# Tuning a nanobody against the ribonuclease VapC

The target is a bacterial VapC ribonuclease, a member of a family best known as the toxins of toxin–antitoxin systems.

Target sequence: MNKRILVDTSIWVEYFNRPESEYAQRLAEFLEMEAVCVTGIILAELLQGAKTDAEFELLRKNLKVLPLLKESEKTWEKVGKLSFELQRKGTVIPLTDCLIAVLAQENNCQVFTLHNHFTHVPQLEII

Starting nanobody: QVQLQESGGGLVQPGGSLRLSCAASGTDVSLFRMGWYRQAPGKERELVASIVLGSNTKYAESVEGRFTISRDNVKNTLYLQMNSLKPEDTAMYYCRDYFRGSWGQGTQVTVSS

A model of the two together, with the target as the first chain:
């Protein structure tokens, strides 16, 4: 049983800019396994970083072949709740990262990221 | 089914040039990373060049400055332009689609006087 892997922007940047890195090589393996998914916010973050129209279109084409995890109204409520509960414990995580975490939880995904702050999210598998 | 068909190999004198082609079907050469590998007799396959997006290229040190990887998204074809060829470039050359992990059948390049 193969779990899907939600890859955040930090890893995608490694993949494009440092192909020799361990992180880029691991992402390449996950892509070959057809295990990788994306979210709307990750798509937007990557697209806004494109430097030319040609780069934008290639990036858009590449990301469109991956499964997109969609938010529901319940997703947004869970994001608000997660952020609220973490703040009460003294942890502030960007709202967009809370969204990524909730979408990973809803879809039983592992999260592949360079950011340590995801470790504060309960019941989240980080790789 | 992904199919990768290499062509353009042959016998060439030292200092010569060849252009290898890899025609793809069942995959899109613009998706993620594509690459060229080579394997000399009795040796392991080694990376020669790879490309992701339009301009993110990587080359083996032994070929940098002499070889150029490119792709034609309309023809769905990956290319390797090989200039200033040396006898040590003699090998079977393979195209790889990293997105699906597929390999072509190979095309032989032989550089000898």
């Amino acid at each position: 049983m193969n779990k899907r892997i939600l890859v955040d922007t930090s890893i995608w940047v490694e993949y494009f800019n440092r192909p020799e890195s361990e992180y880029a090589q691991r992402l390449a393996e996950f892509l070959e396994m057809e295990a990788v998914c994306v979210t709307g916010i990750i798509l937007a973050e990557l697209l806004q970083g494109a430097k030319t129209d040609a780069e934008f279109e290639l990036l858009r084409k590449n990301l469109k072949v991956l499964p997109l995890l969609k938010e529901s109204e319940k997703t947004w409520e869970k994001v608000g709740k997660l952020s609220f509960e973490l703040q009460r414990k003294g942890t502030v995580i960007p709202l967009t990262d809370c969204l990524i975490a909730v979408l990973a939880q809803e879809n039983n995904c592992q999260v592949f990221t360079l950011h340590n702050h995801f470790t504060h999210v309960p019941q989240l598998e980080i790789i | 089914q992904v199919q990768l068909q290499e062509s353009g190999g042959g016998l060439v004198q030292p200092g010569g040039s060849l252009r290898l082609s890899c025609a793809a079907s069942g995959t899109d050469v613009s998706l993620f990373r594509m690459g060229w590998y080579r394997q000399a007799p009795g040796k392991e396959r080694e990376l020669v060049a790879s490309i992701v997006l339009g301009s993110n290229t990587k080359y083996a040190e032994s070929v940098e400055g002499r070889f150029t990887i490119s792709r034609d998204n309309v023809k769905n074809t990956l290319y390797l332009q090989m200039n200033s060829l040396k006898p040590e470039d003699t090998a079977m050359y393979y195209c790889r689609d990293y997105f699906r992990g597929s390999w072509g059948q190979g095309t032989q390049v032989t550089v000898s006087s």

The site is mostly helical. It combines hydrophobic residues, including W12, Y15, F16, L31, L58, L59 and V65, with polar N17 and N62 and charged E32, E55 and K61. Loops contribute P19, E34 and L66.

Both chains are numbered sequentially, without an antibody numbering scheme. All structures and binding changes here are computed from predicted interfaces, not measured. Each round makes one substitution in the nanobody and compares it with the template, the best design so far.

## F99→M

F99, in CDR3, rests against target L31 and V65. With methionine there, the nanobody is less likely to bind, by the model. No reliable placement emerges for the variant, which suggests that a flexible chain is a poor stand-in for the broad, rigid ring.

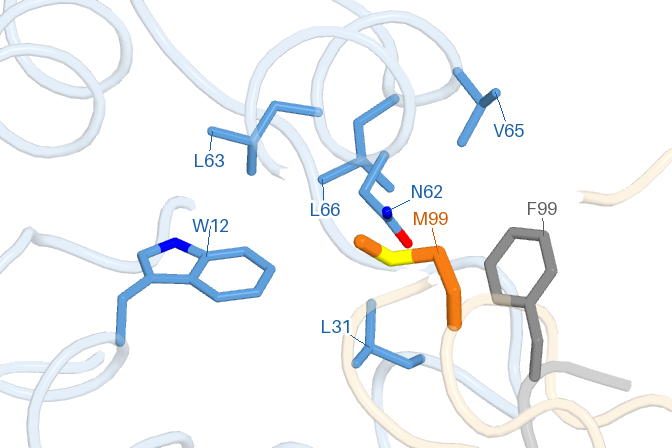
F99→M near target L31 and V65, with the old side chain gray, the new one orange and target residues blue. Throughout, dashed lines are the polar contacts of just the one model drawn; the text follows the consensus of the predictions, so the two can differ.

## L31→N

The nanobody's own L31, in CDR1, lies against target K61, N62 and V65. Asparagine is expected to reduce affinity. The model cannot settle on a binding mode, perhaps because an amide, though similar in size, lacks leucine's nonpolar surface.

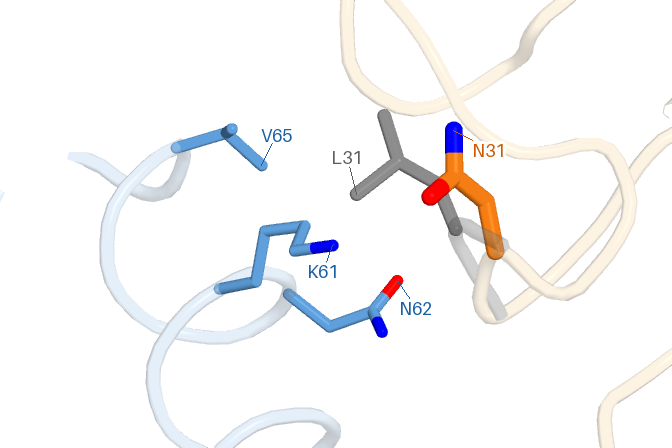
L31→N beside target K61, N62 and V65.

## K58→A

K58, in CDR2, has no consistent contact with the target. Trimming it to alanine is expected to enhance affinity, and this becomes the template. A58 meets target P19, while nanobody R33 gains a backbone hydrogen bond to Y15 and nanobody N56 a hydrogen bond to N17. Removing the long, charged chain may let this face sit closer.

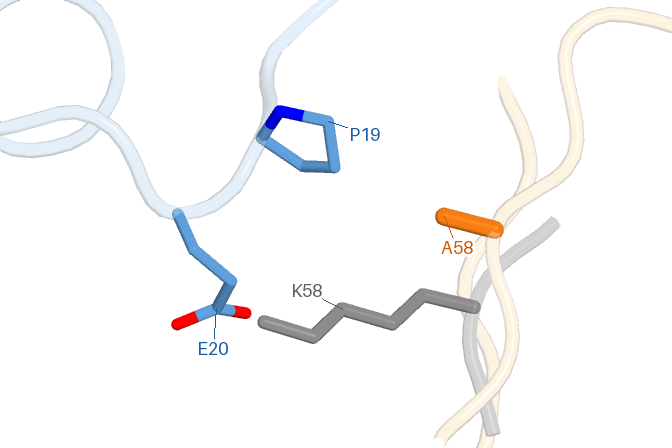
K58→A with target P19 and E20.

## G54→D

G54, also in CDR2, only grazes target L58. The aspartate variant is superior by the score and is carried forward. D54 brushes A54 and L58 of the target but forms no salt bridge, so the contacts do little to explain the gain.

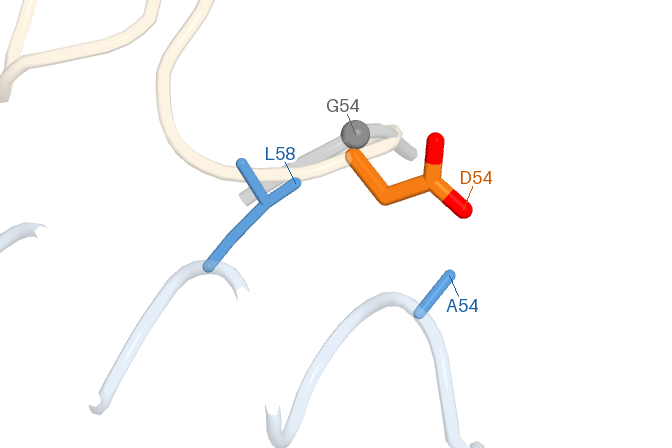
G54→D next to target A54 and L58.

## D28→S

D28, in CDR1, forms a salt bridge with target K61. The serine variant is expected to be a much weaker binder. Its position on the target becomes uncertain, and since serine is short and uncharged, the lost charge pair is the likely cause.

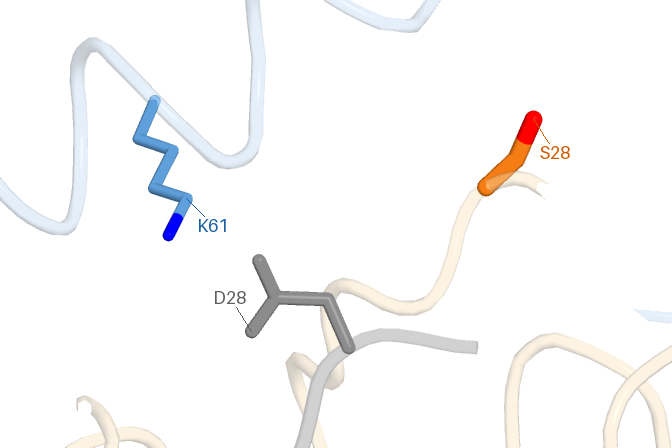
D28→S and target K61, with the variant overlaid on the template's pose.

## F32→L

F32 of CDR1 nestles among target W12, Y15, L31, N62, V65 and L66, and makes a backbone hydrogen bond to N62. Leucine is expected to reduce affinity sharply. The model finds no convincing arrangement, suggesting that this partly aromatic pocket needs the size and flat face of a ring as well as hydrophobicity.

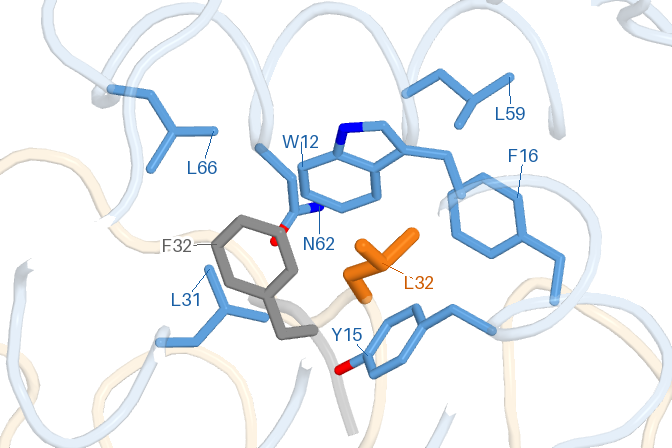
F32→L amid target W12, Y15, L31, N62 and L66.

## Y98→G

Y98, in CDR3, makes only glancing contact with target A28 and E32. Glycine leaves the nanobody more likely to bind, by the model, and joins K58→A and G54→D in the template.

G98 has no lasting target contact. Nanobody A58 also loses touch with P19, and F99 with target L31, so the contacts do not account for the improvement. Less bulk or a freer backbone may help the loop settle.

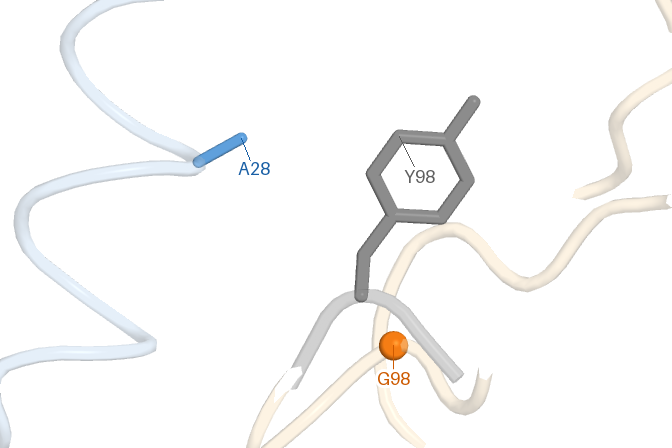
Y98→G near target A28.

## L31→D

Here aspartate replaces the CDR1 leucine that leans on target K61, N62 and V65. The result is far inferior by the score, and no dependable pose is found. Any attraction to K61 seems insufficient to pay for placing a carboxylate where nonpolar packing was.

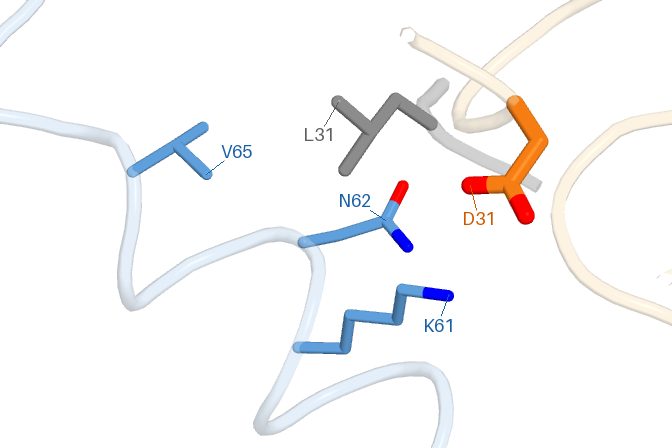
L31→D by target K61, N62 and V65, superimposed on the template's pose.

## G101→L

G101, in CDR3, just reaches target E32. Leucine makes binding much less likely, by the model. It does press against E32, but the salt bridge between that glutamate and nanobody R96 disappears. The added bulk probably disrupts a charge pair worth more than the new contact.

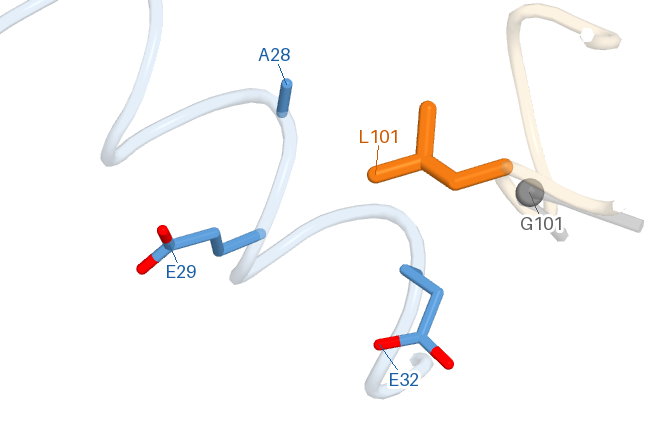
G101→L with target A28, E29 and E32.

## N56→R

N56, in CDR2, hydrogen bonds to target N17 and the backbone of F16. Arginine is expected to leave affinity about unchanged, so the template keeps asparagine. R56 retains the bond to N17 and trades the one to F16 for a salt bridge with E55, apparently an even exchange.

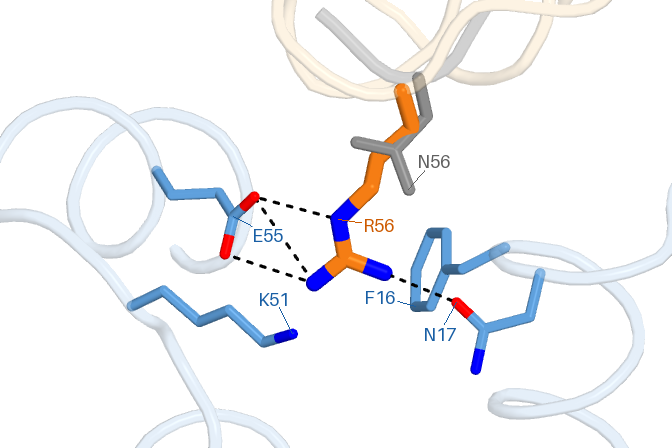
N56→R among target F16, N17 and E55.

## L31→K

Lysine now takes the place of nanobody L31 against target K61, N62 and V65. This variant is expected to be a far weaker binder, and the model cannot dock it with confidence. Lysine gives up the branched hydrophobic tip and may also repel K61.

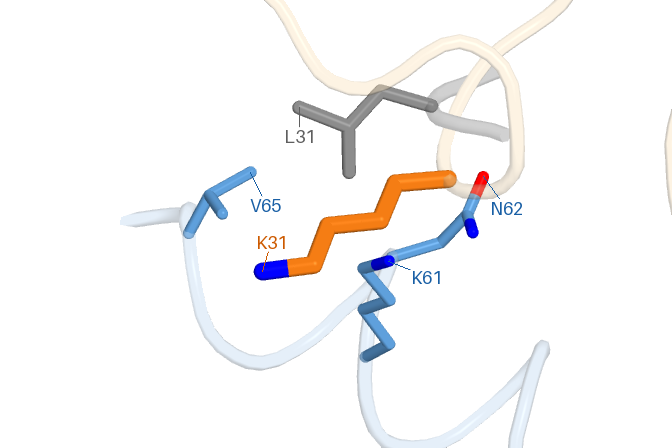
L31→K facing target K61, N62 and V65, laid over the template's pose.

## R33→N

R33, in CDR1, lies along target Y15 and P19, with a backbone hydrogen bond to Y15 and another bond to the backbone of F16. Asparagine is inferior by the score. It keeps the Y15 interactions but loses P19 and F16, and nanobody N56 lets go of N17. Arginine's reach seems to hold this polar network together.

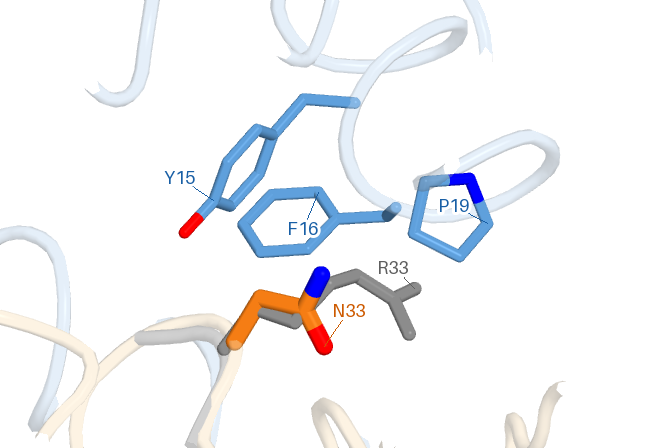
R33→N alongside target Y15, F16 and P19.

## D54→I

D54 of CDR2 by now sits against target L58. Isoleucine scores about level with it, and aspartate stays. I54 spreads across target A54, E55 and L58 to no apparent benefit. Since such different side chains do equally well, the earlier gain over glycine probably did not depend on charge.

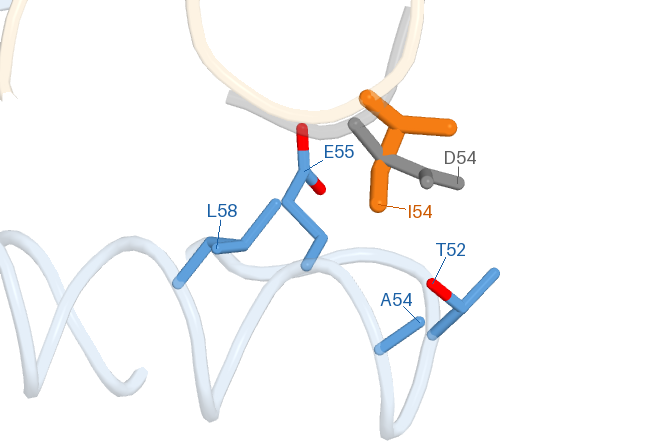
D54→I against target A54, E55 and L58.

## L53→W

L53, in CDR2, fits between target F16, L58 and L59. Tryptophan is expected to reduce affinity greatly. It touches the same residues and adds E55, but nanobody N56 loses its hydrogen bond to N17. The large ring may overfill the space and displace the loop.

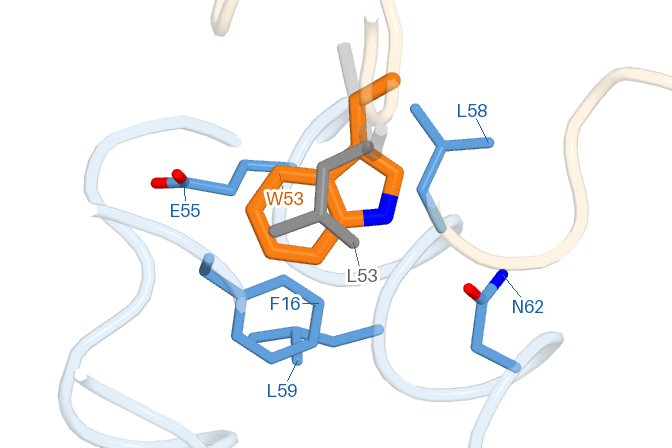
L53→W with target F16, E55, L58 and L59.

## R100→S

R100, in CDR3, lies against target E34 and forms a salt bridge with it. Serine gives what is expected to be a weaker binder. S100 merely skims E32, presumably lacking both the length and the charge to engage E34.

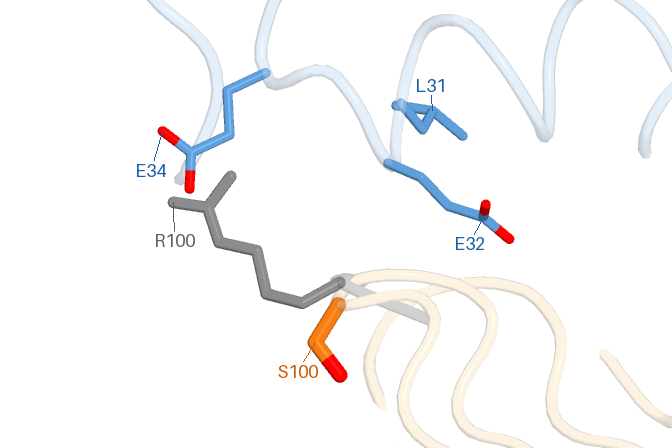
R100→S near target E32 and E34.

## L31→I

Isoleucine replaces its isomer at nanobody position 31, the CDR1 contact with target K61, N62 and V65. Binding becomes less likely, by the model. All those contacts survive, yet nanobody R33 loses its bond to the F16 backbone. Branching closer to the main chain may nudge CDR1, so shape appears to matter along with hydrophobicity.

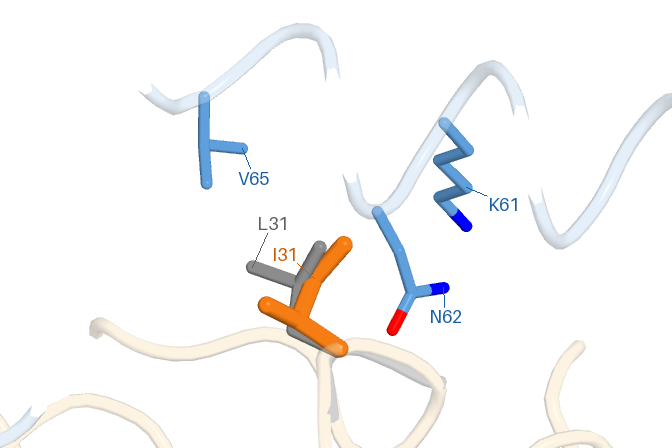
L31→I beside target K61, N62 and V65.

## L53→K

Lysine is tried in place of the CDR2 leucine lodged between target F16, L58 and L59. It proves far inferior by the score, with no well-defined complex. Burying a charge in this oily patch is probably costly, even with target E55 nearby.

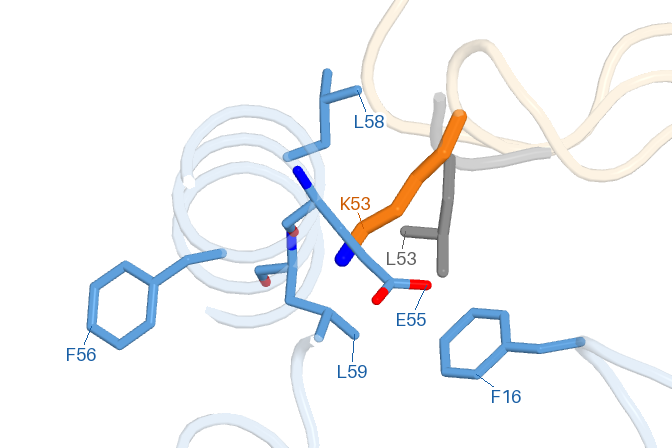
L53→K near target F16, E55, L58 and L59, overlaid on the template's pose.

## V52→N

V52, in CDR2, rests on the ring of target F16. With asparagine, the nanobody is much less likely to bind, by the model. No trustworthy pose remains, which suggests that F16 needs a nonpolar partner here.

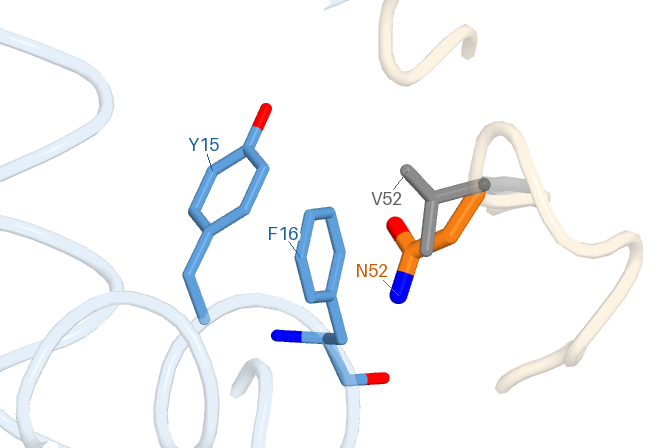
V52→N by target Y15 and F16, superimposed on the template's pose.

## The resulting design

The best design carries K58→A, G54→D and Y98→G. It is expected to be a much stronger binder than the starting nanobody, though its predicted interface is only moderately confident.

Final sequence: QVQLQESGGGLVQPGGSLRLSCAASGTDVSLFRMGWYRQAPGKERELVASIVLDSNTAYAESVEGRFTISRDNVKNTLYLQMNSLKPEDTAMYYCRDGFRGSWGQGTQVTVSS

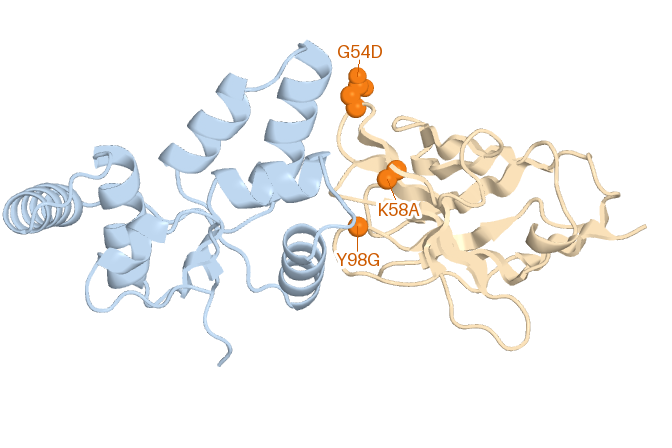
The final complex, with the target pale blue, the nanobody pale orange and side chains that differ from the start as orange spheres.

## What VapC wants from a binder

The predictions favor closely fitted hydrophobic contacts. The nanobody needs an aromatic F32 in the pocket around target W12 and Y15, leucine at 31 against target K61, N62 and V65, and V52 and L53 covering target F16. F99, beside target V65, is preferred to methionine.

Around these, the model favors charge pairs from nanobody D28 to target K61, R96 to E32 and R100 to E34, and a long R33 reaching target Y15, F16 and P19. The gains all come where the original residue hardly engaged the target: small residues suit nanobody positions 58 and 98, and 54 takes aspartate or isoleucine. Position 56 accepts asparagine or arginine.

By these predictions, a design should avoid polar or charged side chains at 31, 52 and 53, a smaller aliphatic residue at 32, and extra bulk at 53 or 101, where new contacts come at the expense of existing polar bonds.